Fitting a helical minibinder to a bacterial metal sensor

A surface that mixes exposed hydrophobic side chains with many positive charges asks two things of a binder: cover the greasy patches closely, and meet the lysines and arginines with compatible partners. That was the problem posed by this site on a bacterial periplasmic heavy metal sensor. All structures and binding effects here came from computer modelling and were not measured.

Target sequence: MKRLTLISLILALFVSFSSYAQQPGERRQRPVERKEWFKELRQYKHDFLTKELKLTKEQQESFFPLYDEMESSVYQLQKQTRDIEHRVRNTKGEISDLEYEKASEAMFEIKGKEADIEMKYYPKFKKALTPKQMFMLKIAERKFTNELMMQHSRMRAGKHK

Starting binder, a 63-residue minibinder: DEELIDEAYEEMQDLFQQIIRIASNPDDGDEEEADREIDELEKKLDEAFDKYLELVDELEYNE

The binder met the target with two helices and their connecting loop. Its first helix lay against the target's Thr145, Leu148 and Met149 and reached Tyr75, while the second offered acidic side chains to the target's Lys79, Arg82 and Arg156. Each candidate was made from the best design so far, the baseline, and compared with it. Substitutions always refer to the binder.

With Asp14Leu/Glu42His, predicted affinity fell. Asp14, in the first helix, had formed a salt bridge with the target's Lys111, which leucine only grazed. His42, in the second, kept contact with the target's Phe14, reached Arg156 and hydrogen bonded to His152. The lost charge pair may have outweighed those gains, though the substitutions were not separated.

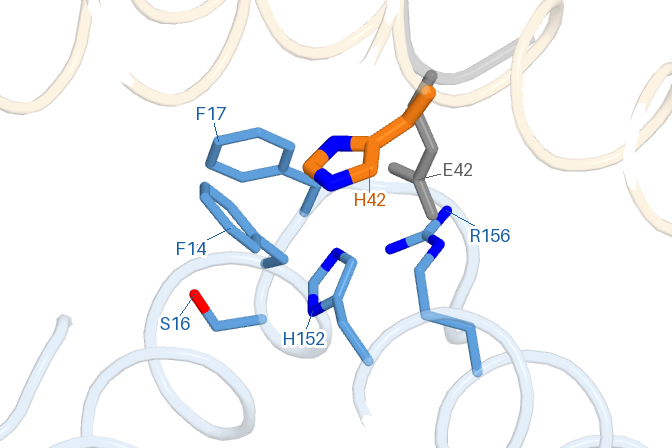
Glu42His near the target's Phe14, His152 and Arg156, with the old side chain gray, the new one orange and target residues blue. Dashes in these pictures mark polar contacts in a single prediction; some don't hold up in repeat predictions, and the text doesn't count them.

Ile22Asn/Glu40Pro was predicted to weaken binding greatly. Ile22 had rested against the target's Tyr75 and Arg82; asparagine hydrogen bonded to Tyr75 but left Arg82. Position 40 hardly met the target either way, but it lay within the second helix, where proline cannot donate a backbone hydrogen bond. Lost hydrophobic contact, a strained helix or both could have been responsible.

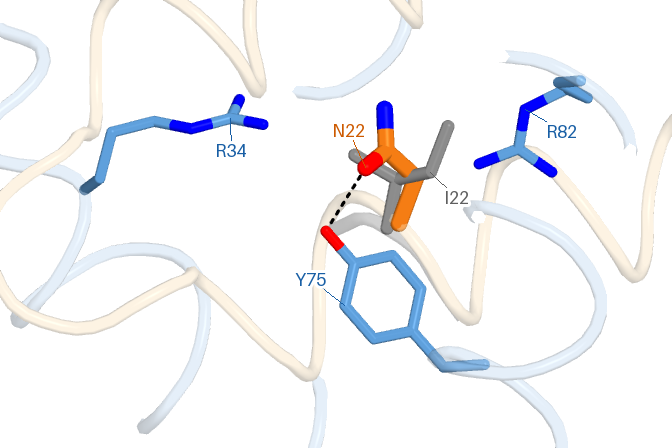
Ile22Asn with the target's Arg34, Tyr75 and Arg82.

The modelled interface deteriorated with Glu37Arg/Lys44Phe. Both positions, in the second helix, gave up salt bridges: Glu37 with the target's Lys79 and Arg82, and Lys44 with its Glu85. Neither replacement found a steady partner, and the binder shifted. An arginine facing two positive residues was a likely liability.

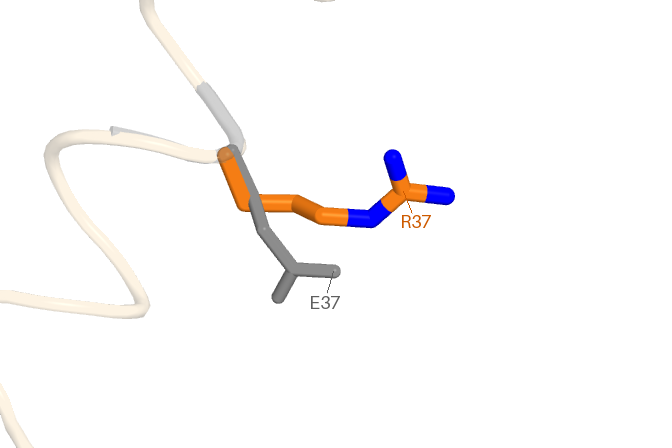
Glu37Arg, with the old binder laid onto the new pose and no target residue close enough to draw.

Ile38Lys/Phe49Glu was predicted to strengthen binding and became the baseline. In the second helix, Phe49 had leaned on the target's Ser153 and Arg156. Glutamate kept both contacts, adding a hydrogen bond to the serine and a salt bridge to the arginine. Lys38 gave up isoleucine's contact with the target's Trp37 and only brushed Ala12 and Leu13. Glutamate suited its polar neighbours, but the gain could not be assigned to either substitution alone.

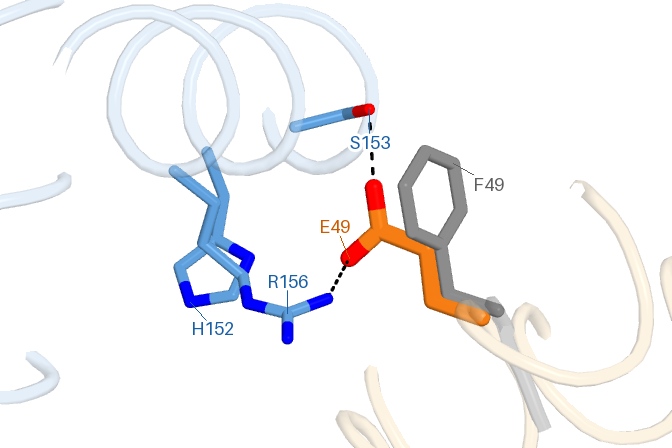
Phe49Glu with the target's His152, Ser153 and Arg156.

Glu42Phe/Asp46Asn left predicted affinity about level, and the baseline stayed. Phe42 extended its position's contacts from the target's Phe14 to Leu13 and His152. One helical turn away, Asn46 replaced a salt bridge to the target's Arg156 with a hydrogen bond. A gain and a loss may have cancelled, or neither mattered much.

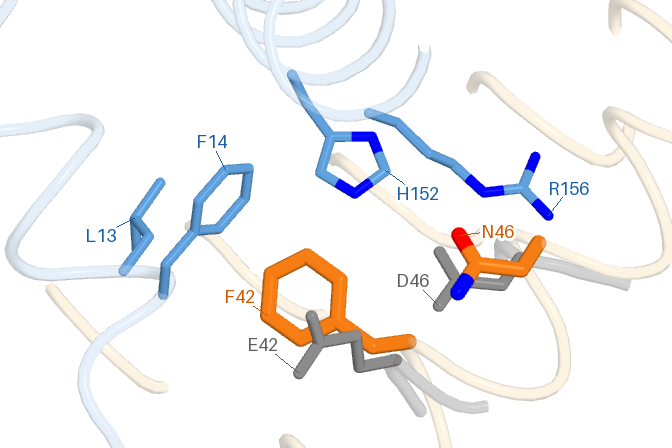
Glu42Phe and Asp46Asn with the target's Leu13, Phe14, His152 and Arg156.

The predicted effect of Gln17Glu was neutral. This first-helix residue went from skimming the target's Thr145 to resting against it, but its new charge found no partner.

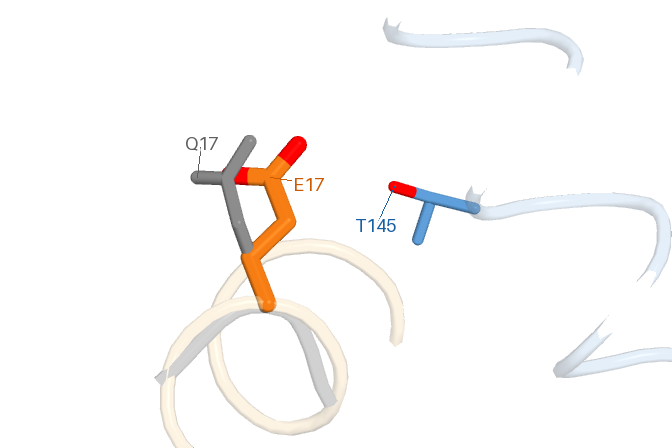
Gln17Glu beside the target's Thr145.

Gln17Glu/Asn25Val was expected to be a weaker binder. Glu17 again met the target's Thr145, and its neutral result alone pointed to the loop substitution. Val25 kept asparagine's contact with the target's Tyr75 and added Phe38, while the binder's Ser24 lost a backbone hydrogen bond to the target's Arg42. Asparagine may have supported a loop shape that valine could not easily adopt.

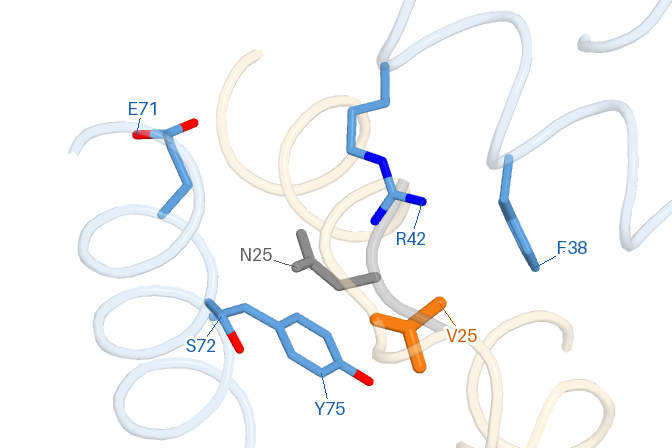
Asn25Val with the target's Phe38, Arg42, Glu71, Ser72 and Tyr75.

Predicted affinity rose with Phe16Met, which was carried forward. In the first helix, methionine kept phenylalanine's contacts with the target's Phe14, Thr145, Leu148, Met149 and His152, dropping only Leu13. Farther along, the binder's Arg21 gained a salt bridge to the target's Glu118. A flexible hydrophobic chain perhaps let the helix settle better than a rigid ring had.

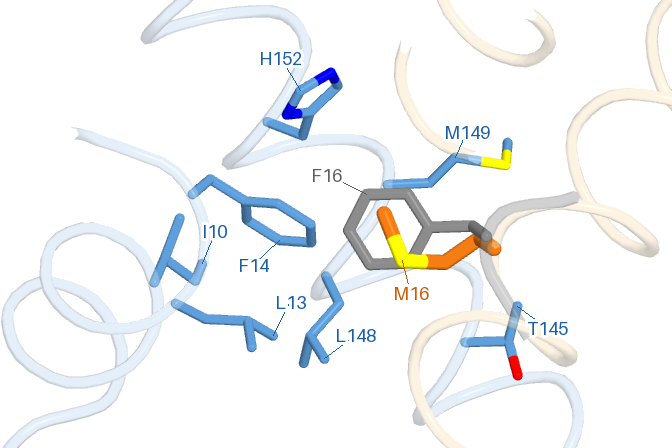
Phe16Met among the target's Phe14, Thr145, Leu148, Met149 and His152.

Tyr9Phe made little difference to predicted binding. Either ring lay against the target's Met149, suggesting that the hydroxyl contributed little in this baseline.

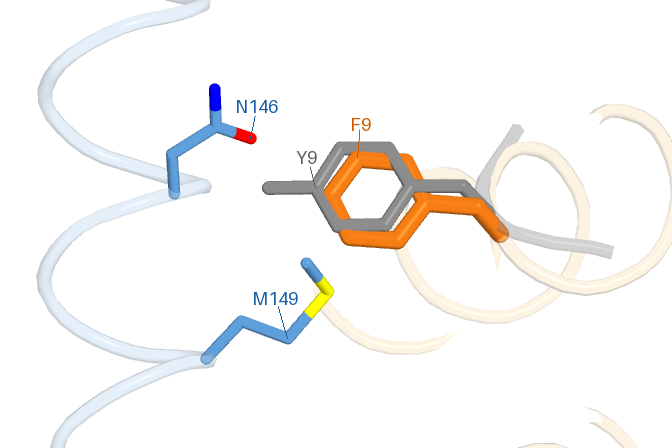
Tyr9Phe with the target's Asn146 and Met149.

For Asp27Asn/Glu32Ala, the modelled interface was about as good as before. Loop residue 27 lost a backbone hydrogen bond to the target's Lys35, apparently at little cost. Position 32, in the second helix, had no lasting target contact with either side chain.

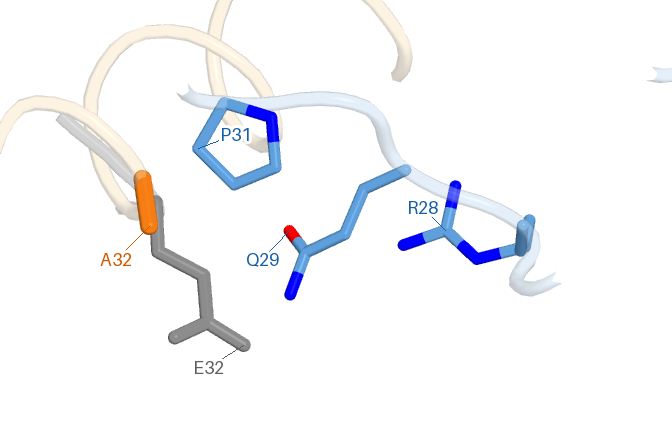
Glu32Ala near the target's Arg28, Gln29 and Pro31.

Asp35Leu/Glu37Lys had a negative predicted effect. Leu35 traded a salt bridge with the target's Arg34 for nonpolar contact with that residue and Phe17. Glu37 had hydrogen bonded to the target's Tyr75, lain against Lys79 and paired with Arg82, whereas lysine made only glancing contacts. As with arginine earlier, positive charge seemed ill suited to position 37.

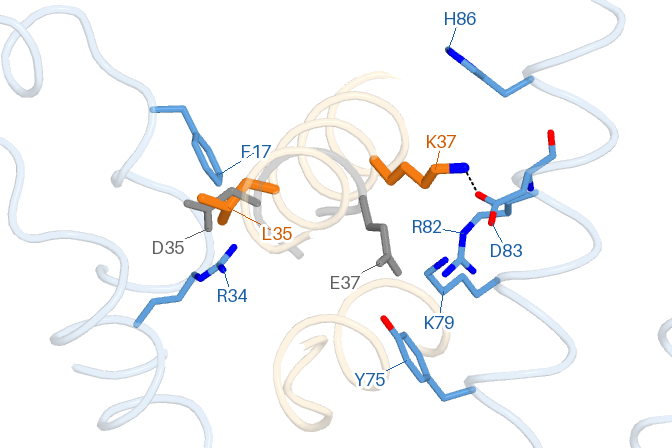
Asp35Leu and Glu37Lys with the target's Phe17, Arg34, Tyr75, Lys79 and Arg82.

With Ser24Leu/Glu42Phe, the modelled interface improved, giving a new baseline. At the end of the first helix, Ser24 had touched the target's Glu71; leucine instead met Leu41 and Arg42. Phe42 retained glutamate's contacts with the target's Phe14 and His152, now offering an aromatic face. The binder shifted, and its Tyr9 and Glu10 gained a hydrogen bond to the target's Asn146 and a salt bridge to Arg142, respectively. Better hydrophobic coverage was a plausible cause, though neither substitution was tested alone.

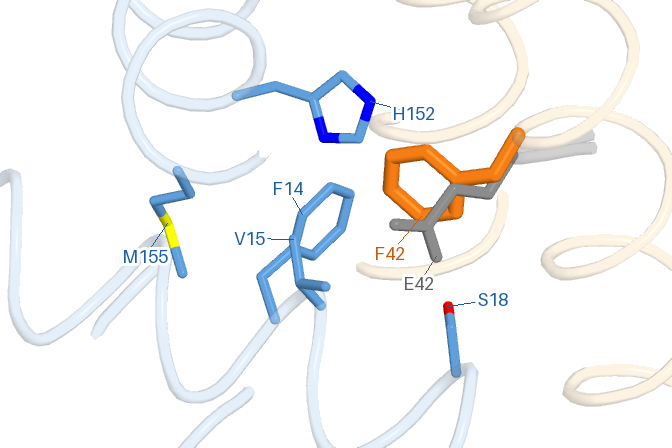
Glu42Phe with the target's Phe14, Val15, Ser18, His152 and Met155.

Predicted affinity held steady with Glu37Asp/Glu49Leu. The shorter Asp37 kept the salt bridge to the target's Arg82 but lost the one to Lys79, which the binder's Asp30 picked up. Leu49 touched the target's Ser153 and Arg156 without glutamate's polar bonds, suggesting that those bonds were not essential.

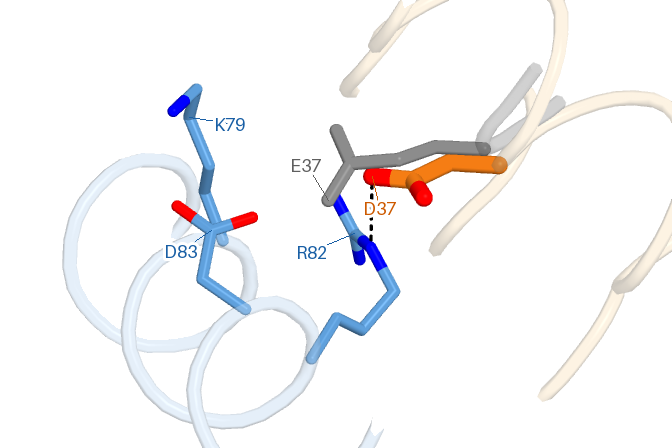
Glu37Asp with the target's Lys79, Arg82 and Asp83.

Asp35Leu alone was expected to bind about as well as the baseline. It exchanged the salt bridge to the target's Arg34 for contact with Phe17. Although the baseline had since changed, this made Lys37 the likelier source of the earlier predicted loss.

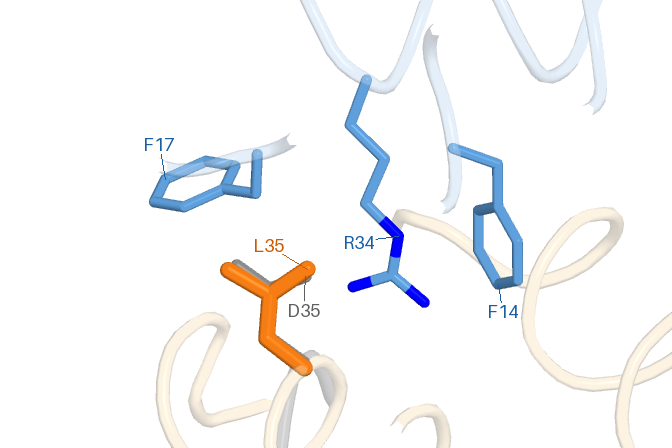
Asp35Leu with the target's Phe14, Phe17 and Arg34.

Gln18His/Asn25His was predicted to weaken binding. In the first helix, His18 hydrogen bonded to the target's Gln78 but lost glutamine's bond to Arg82. His25 touched the target's Glu71, Ser72 and Tyr75, yet lacked the hydrogen bond Asn25 now made to Ser72. The binder's Ile22 also lost contact with the target's Tyr75. The rings may have fitted less well than the amides, with either one potentially responsible.

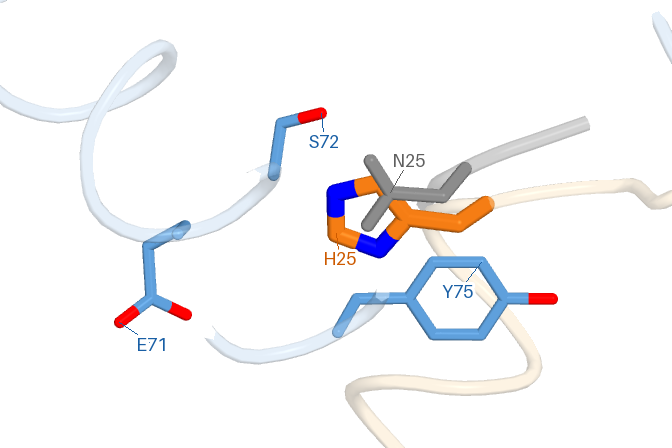
Asn25His with the target's Glu71, Ser72 and Tyr75.

Met12Gln/Asp35Ser produced no clear change in predicted affinity. Gln12, in the first helix, preserved methionine's contact with the target's Met149. Ser35 surrendered the salt bridge to the target's Arg34 and scarcely reached Phe17, again suggesting that this charge pair was dispensable.

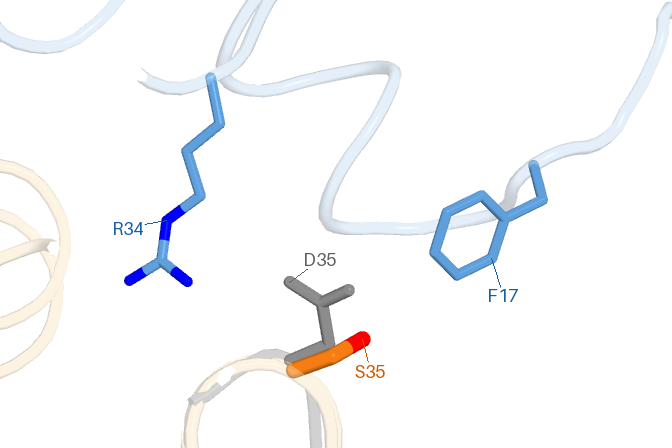
Asp35Ser with the target's Phe17 and Arg34.

The best design overall carried Phe16Met/Ser24Leu/Ile38Lys/Glu42Phe/Phe49Glu. It had a confidently modelled interface and was expected to be a far stronger binder than the starting design.

Final binder: DEELIDEAYEEMQDLMQQIIRIALNPDDGDEEEADREKDELFKKLDEAEDKYLELVDELEYNE

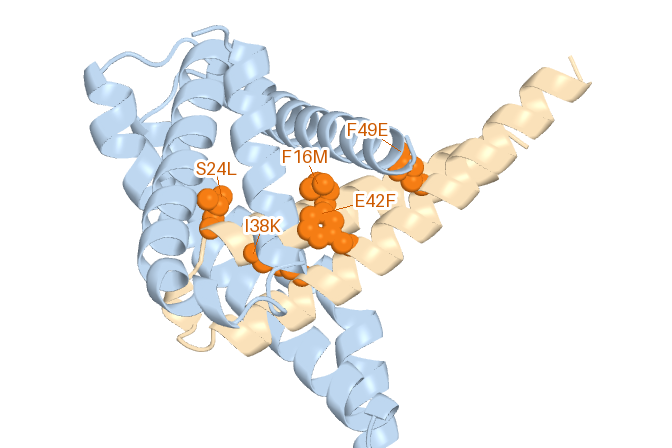
The final complex, with the target pale blue, the binder pale orange and side chains that differ from the start as orange spheres.

The predictions favored hydrophobic side chains fitted to the target's nonpolar patches: flexible Met16, alongside Ile20, against the target's Thr145 and Leu148, and Ile22 against its Tyr75. They also favored Leu24 and Phe42 as a pair, covering the target's Leu41 and Phe14. Around these, the preferred designs kept an acid at binder position 37 facing the target's Arg82, Asp14 facing its Lys111, and the amides Gln18 and Asn25. Acids at 46, 49 and 50 met the target's Arg156, although individual charges there appeared replaceable, and binder positions 9, 12, 17, 27, 32 and 35 tolerated the changes tried. The modelling argued against positive charge at 37, valine or histidine at 25, and a polar residue at 22 combined with proline inside the second helix.